User: The target is a DUF2147 domain-containing protein from Alphaproteobacteria.

Target sequence: MMTIFRKTILGVAAIAMTGMGASTAAFADNADEVLGTWLRPNFGWHIEFAMCKDDPSKMCGEVISGEGTDKTTGGPVVGVKMLFNMHKSDDGSKWIGKMYDPKGGGTYYGKVKLLEDGRTKMSGCMMKVACKSEKWTRVVAD

Starting antibody Fv, numbered sequentially along each chain: VH: QVQLVQSGAEVKKPGASVKVSCKAFGYDITNSAIHWVRQAPGQGLEWVGWIVFIWGSTNYAQKFQGRVTMTRDTSISTAYMELSRLRSDDTAVYYCARTIFDIPGMDIWGQGTMVTVSS VL: DIQMTQSPSSVSASVGDRVTIACRASESVDNDLNWYQQRPGKAPQLLIYAASTLHSGVPSRFSGSGSGTDFTLTINSLQPEDFATYYCQQTYRPPYTFGGGTKLEIK

Advisor: All structures and binding effects here are computed predictions, not experimental measurements.

User: What does heavy-chain W55→I do in the first trial?

Advisor: It is predicted to diminish binding. The CDR-H2 tryptophan lies against target Y108, G124, C131 and K132, a patch that the smaller isoleucine probably cannot cover. The variant has no reliable pose to confirm this, and the start remains the current lead.

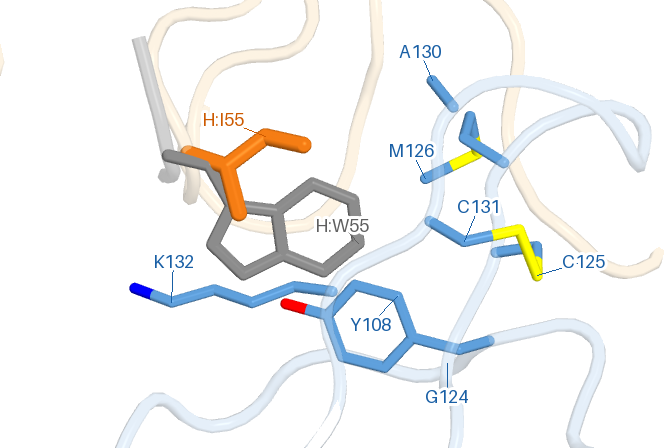
Heavy-chain W55→I near target Y108, C131 and K132, with the old side chain gray, the new one orange and target residues blue. Only one of the repeated predictions is pictured each time, with dashes for its possible hydrogen bonds; a bond that most other predictions lack is treated as absent in the text.

User: What about heavy-chain T99→M with light-chain D32→Y?

Advisor: Predicted affinity is lower. Heavy-chain T99 rests on target M127, while light-chain D32 grazes target K128. Larger residues may crowd these spots, but the modelled complex is uncertain, and neither replacement can be blamed alone.

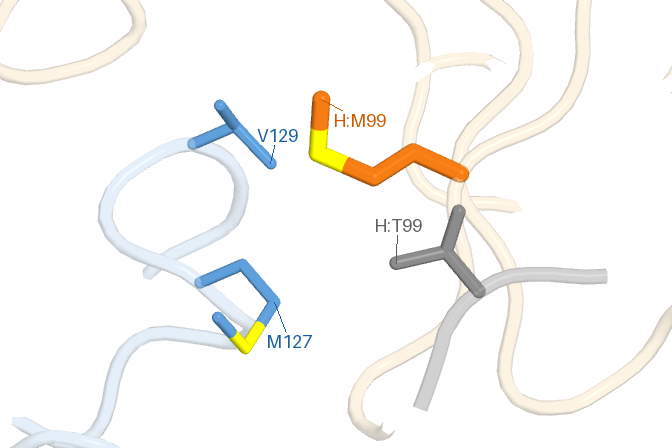
Heavy-chain T99→M beside target M127 and V129.

User: And heavy-chain D28→S with light-chain Y92→R?

Advisor: Predicted affinity is about the same, so the current lead stays. Serine gives up a salt bridge to target K71, while arginine, like the tyrosine before it, only brushes target V129. The bridge seems dispensable.

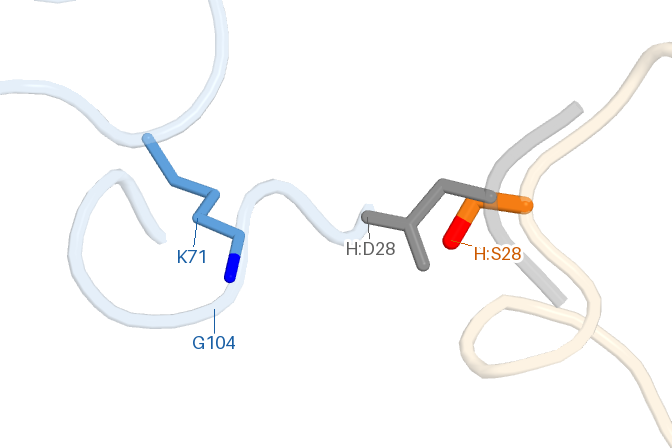
Heavy-chain D28→S with target K71 and G104.

User: How do heavy-chain S32→Y and W50→Y fare?

Advisor: The pair is inferior by the score. Heavy-chain S32 hardly reaches target M126, whereas heavy-chain W50 covers target M126, M127 and A130. Added bulk at the first site or a smaller ring at the second could be responsible, but the variant cannot be placed with confidence.

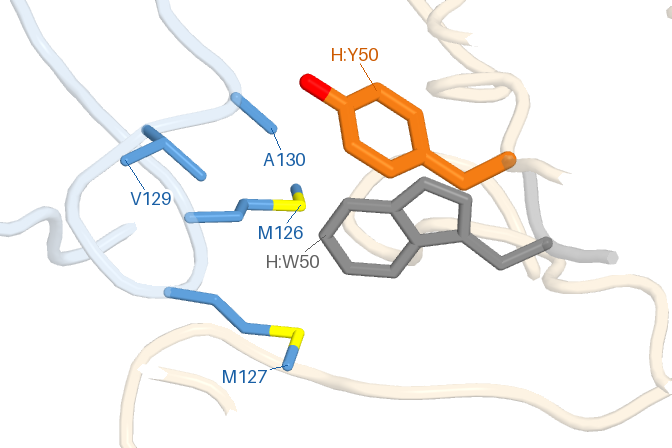
Heavy-chain W50→Y near target M126, M127 and A130.

User: What happens with heavy-chain N31→L and T99→V?

Advisor: This variant is expected to be a weaker binder. The asparagine hydrogen-bonds to the backbone of target G105 and G106, and the threonine contacts target M127. Both replacements remove polar groups, and leucine's side chain cannot form those bonds. Without a dependable pose, the cause stays open.

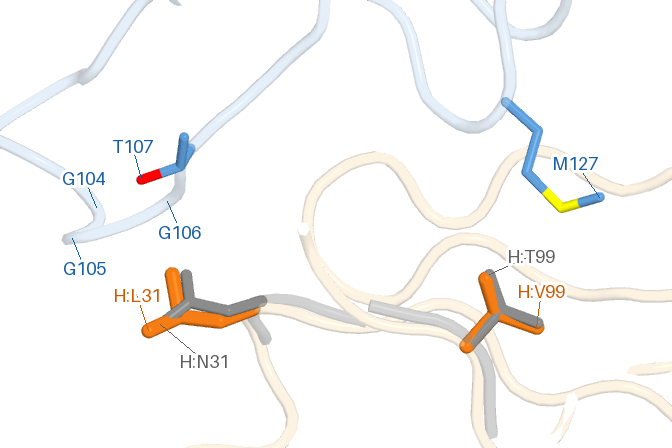
Heavy-chain N31→L and T99→V laid onto the earlier design's pose, near target G105, G106 and M127.

User: Suppose heavy-chain W55→I comes with heavy-chain F101→L?

Advisor: Predicted affinity is lower than the current lead's. Two aromatic side chains go: the tryptophan on the patch around target C131, and the CDR-H3 phenylalanine against target K98, T107, Y108 and Y109. The new contacts are uncertain. Since W55→I is unfavorable alone, this says little about leucine.

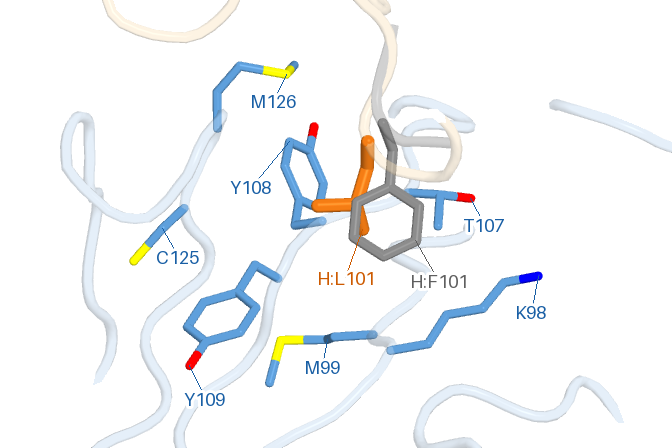
Heavy-chain F101→L beside target K98, T107, Y108 and Y109.

User: What about heavy-chain N31→Y and F101→L?

Advisor: They are about level with the current lead by the score, and are not kept. Tyrosine hydrogen-bonds to the backbone of target G104 and lies over G105 and G106. Leucine retains target T107, Y108 and Y109 but loses K98. Elsewhere, heavy-chain W50 leaves target M126 and M127, and light-chain T91 leaves M127. Gains and losses may cancel.

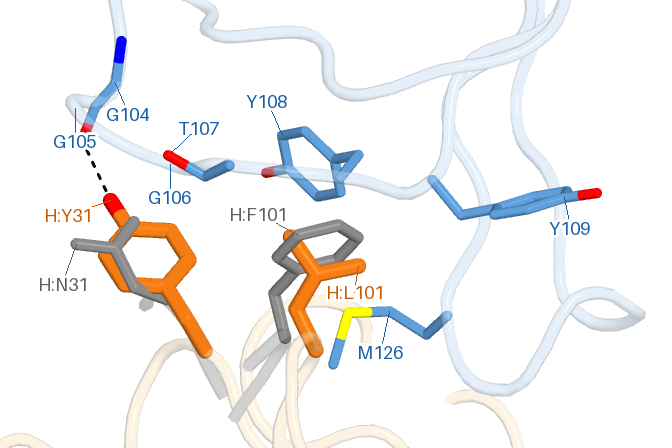
Heavy-chain N31→Y and F101→L along target G104 through Y109.

User: And heavy-chain I54→W with heavy-chain F101→E?

Advisor: Expected binding hardly changes, so the start is still the current lead. Heavy-chain position 54 keeps target Y108 and trades target G104 for target D101. Glutamate, also touching Y108, forms a salt bridge with target K98 and a hydrogen bond to the target M127 backbone. These polar contacts may offset the lost ring's packing.

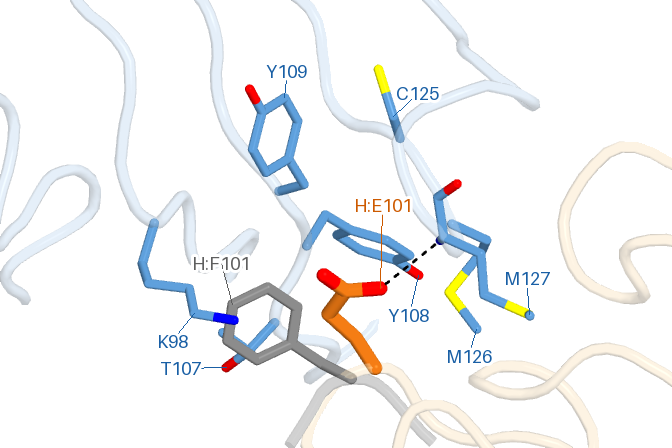
Heavy-chain F101→E near target K98, Y108 and M127.

User: How does heavy-chain W55→Y compare?

Advisor: It is inferior by the score. No trustworthy pose emerges, but an aromatic ring alone seems insufficient. Tryptophan's broader double ring may better span the target surface from Y108 to K132.

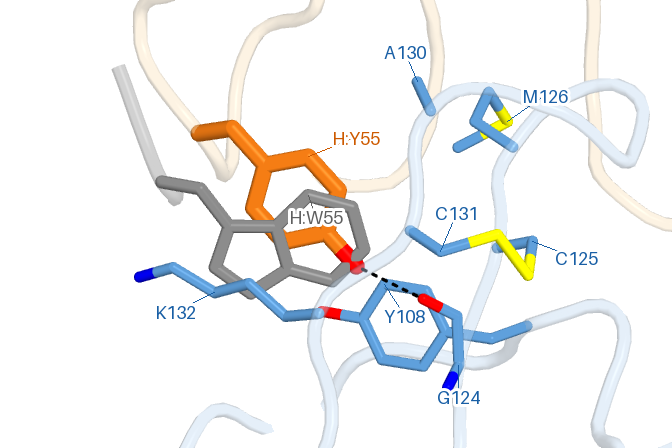
Heavy-chain W55→Y with target Y108, G124, C131 and K132.

User: What do heavy-chain D28→E and N31→H do?

Advisor: Together they are predicted to boost binding, and this becomes the current lead. Glutamate makes no lasting contact, so the salt bridge to target K71 disappears. Where asparagine bonds to target G105 and G106, histidine lies against them and hydrogen-bonds to target Y108 and the G104 backbone. Glycines leave the backbone accessible, which plausibly suits a flat, polar ring, though the trial isolates neither replacement.

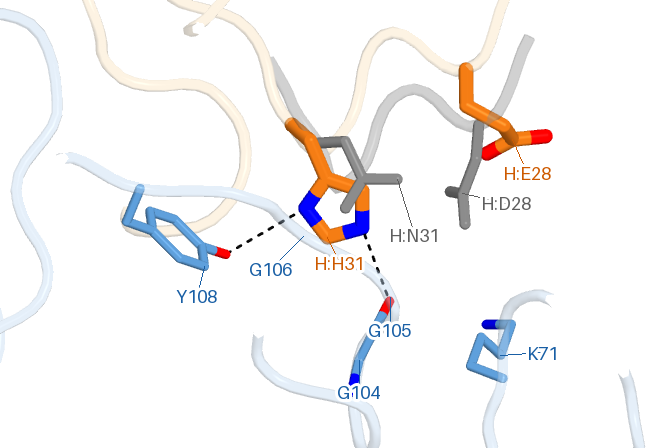
Heavy-chain D28→E and N31→H near target K71, G104, G105, G106 and Y108.

User: What about heavy-chain A33→V?

Advisor: Predicted affinity is much higher, and the replacement joins the current lead. Alanine scarcely meets target M126, while valine nestles against both M126 and M127. Its two extra methyl groups probably fill space beside these hydrophobic methionines, outweighing the lost contact between heavy-chain W50 and target M126.

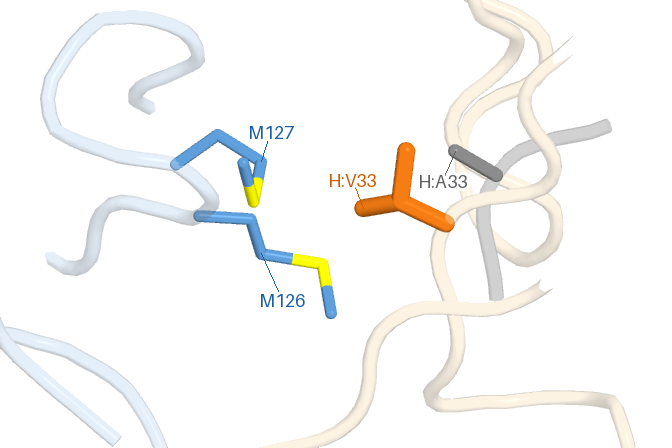
Heavy-chain A33→V beside target M126 and M127.

User: How do light-chain D32→L and Y96→F fare?

Advisor: The variant is expected to be a stronger binder, so both carry forward. Leucine drops the salt bridge to target K128 that aspartate makes in the preceding design. Phenylalanine stays against target M127 but lacks tyrosine's hydrogen bond to its backbone. Losing polar contacts does not explain the gain, though less polar surroundings might suit the methionine.

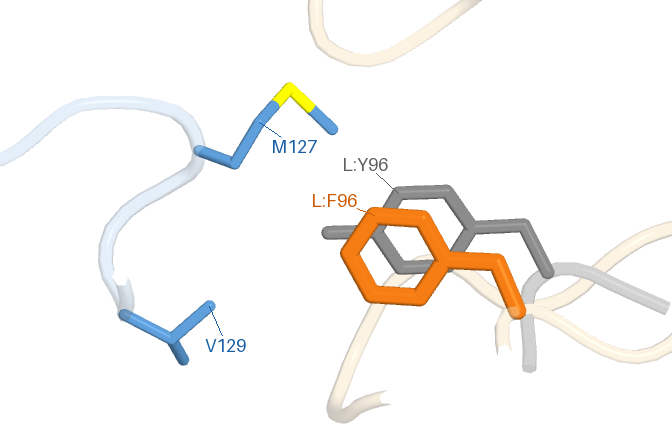
Light-chain Y96→F with target M127 and V129.

User: And heavy-chain H31→N with heavy-chain W55→F?

Advisor: That pair is far inferior by the score and is not kept. Asparagine loses histidine's bond to target G104 and only skims G105, G106, T107 and M126. Phenylalanine keeps target Y108, C131 and K132 but misses M126 and A130, which tryptophan reaches in the current lead. Both losses may matter, despite a new contact between heavy-chain I54 and target Y108.

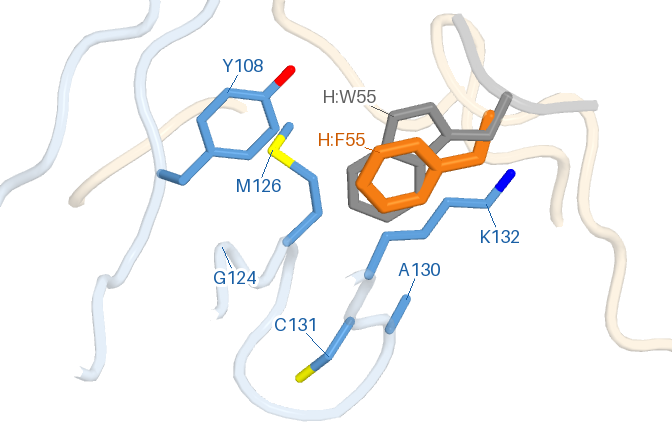
Heavy-chain W55→F near target Y108, M126, A130, C131 and K132.

User: What does heavy-chain V52→W do?

Advisor: It is predicted to diminish binding sharply, so valine stays. Valine touches target M126, whereas tryptophan also reaches target Y108, A130, C131 and K132. However, heavy-chain W55 loses target Y108, M126 and A130. The new ring apparently competes with its neighbor for the same surface.

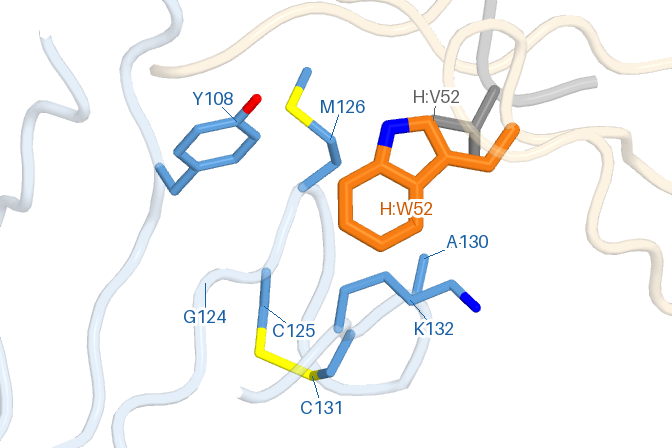
Heavy-chain V52→W beside target Y108, M126, A130, C131 and K132.

User: Which design ranks highest overall?

Advisor: The one with heavy-chain D28→E, N31→H and A33→V plus light-chain D32→L and Y96→F. It is far superior to the start by the score, and its interface is predicted with moderate confidence.

Its sequence: VH: QVQLVQSGAEVKKPGASVKVSCKAFGYEITHSVIHWVRQAPGQGLEWVGWIVFIWGSTNYAQKFQGRVTMTRDTSISTAYMELSRLRSDDTAVYYCARTIFDIPGMDIWGQGTMVTVSS VL: DIQMTQSPSSVSASVGDRVTIACRASESVDNLLNWYQQRPGKAPQLLIYAASTLHSGVPSRFSGSGSGTDFTLTINSLQPEDFATYYCQQTYRPPFTFGGGTKLEIK

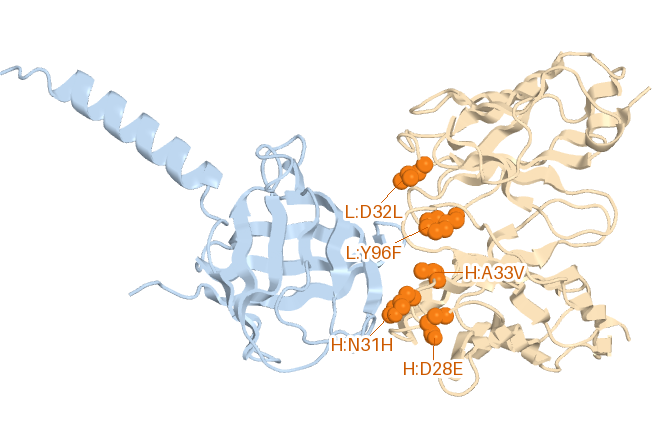
The whole final complex, with the target pale blue, the binder pale orange and side chains that differ from the start as orange spheres.

User: What does this target want from a binder?

Advisor: The predictions favor close, largely hydrophobic packing around target M126 and M127. Heavy-chain V33 has the clearest support, and is joined there by heavy-chain W50, V52 and T99 and light-chain T91 and F96, with light-chain P94 on target V129. They also favor tryptophan at heavy-chain 55, spanning target Y108 to K132, and a polar ring such as histidine at heavy-chain 31, against the target's glycines.

Heavy-chain F101 covers target K98 and T107 through Y109, although leucine and glutamate are tolerated in the pairs tried. Salt bridges to target K71 and K128 appear optional. The predictions argue against shrinking heavy-chain W55 or crowding it with a bulky residue at heavy-chain 52.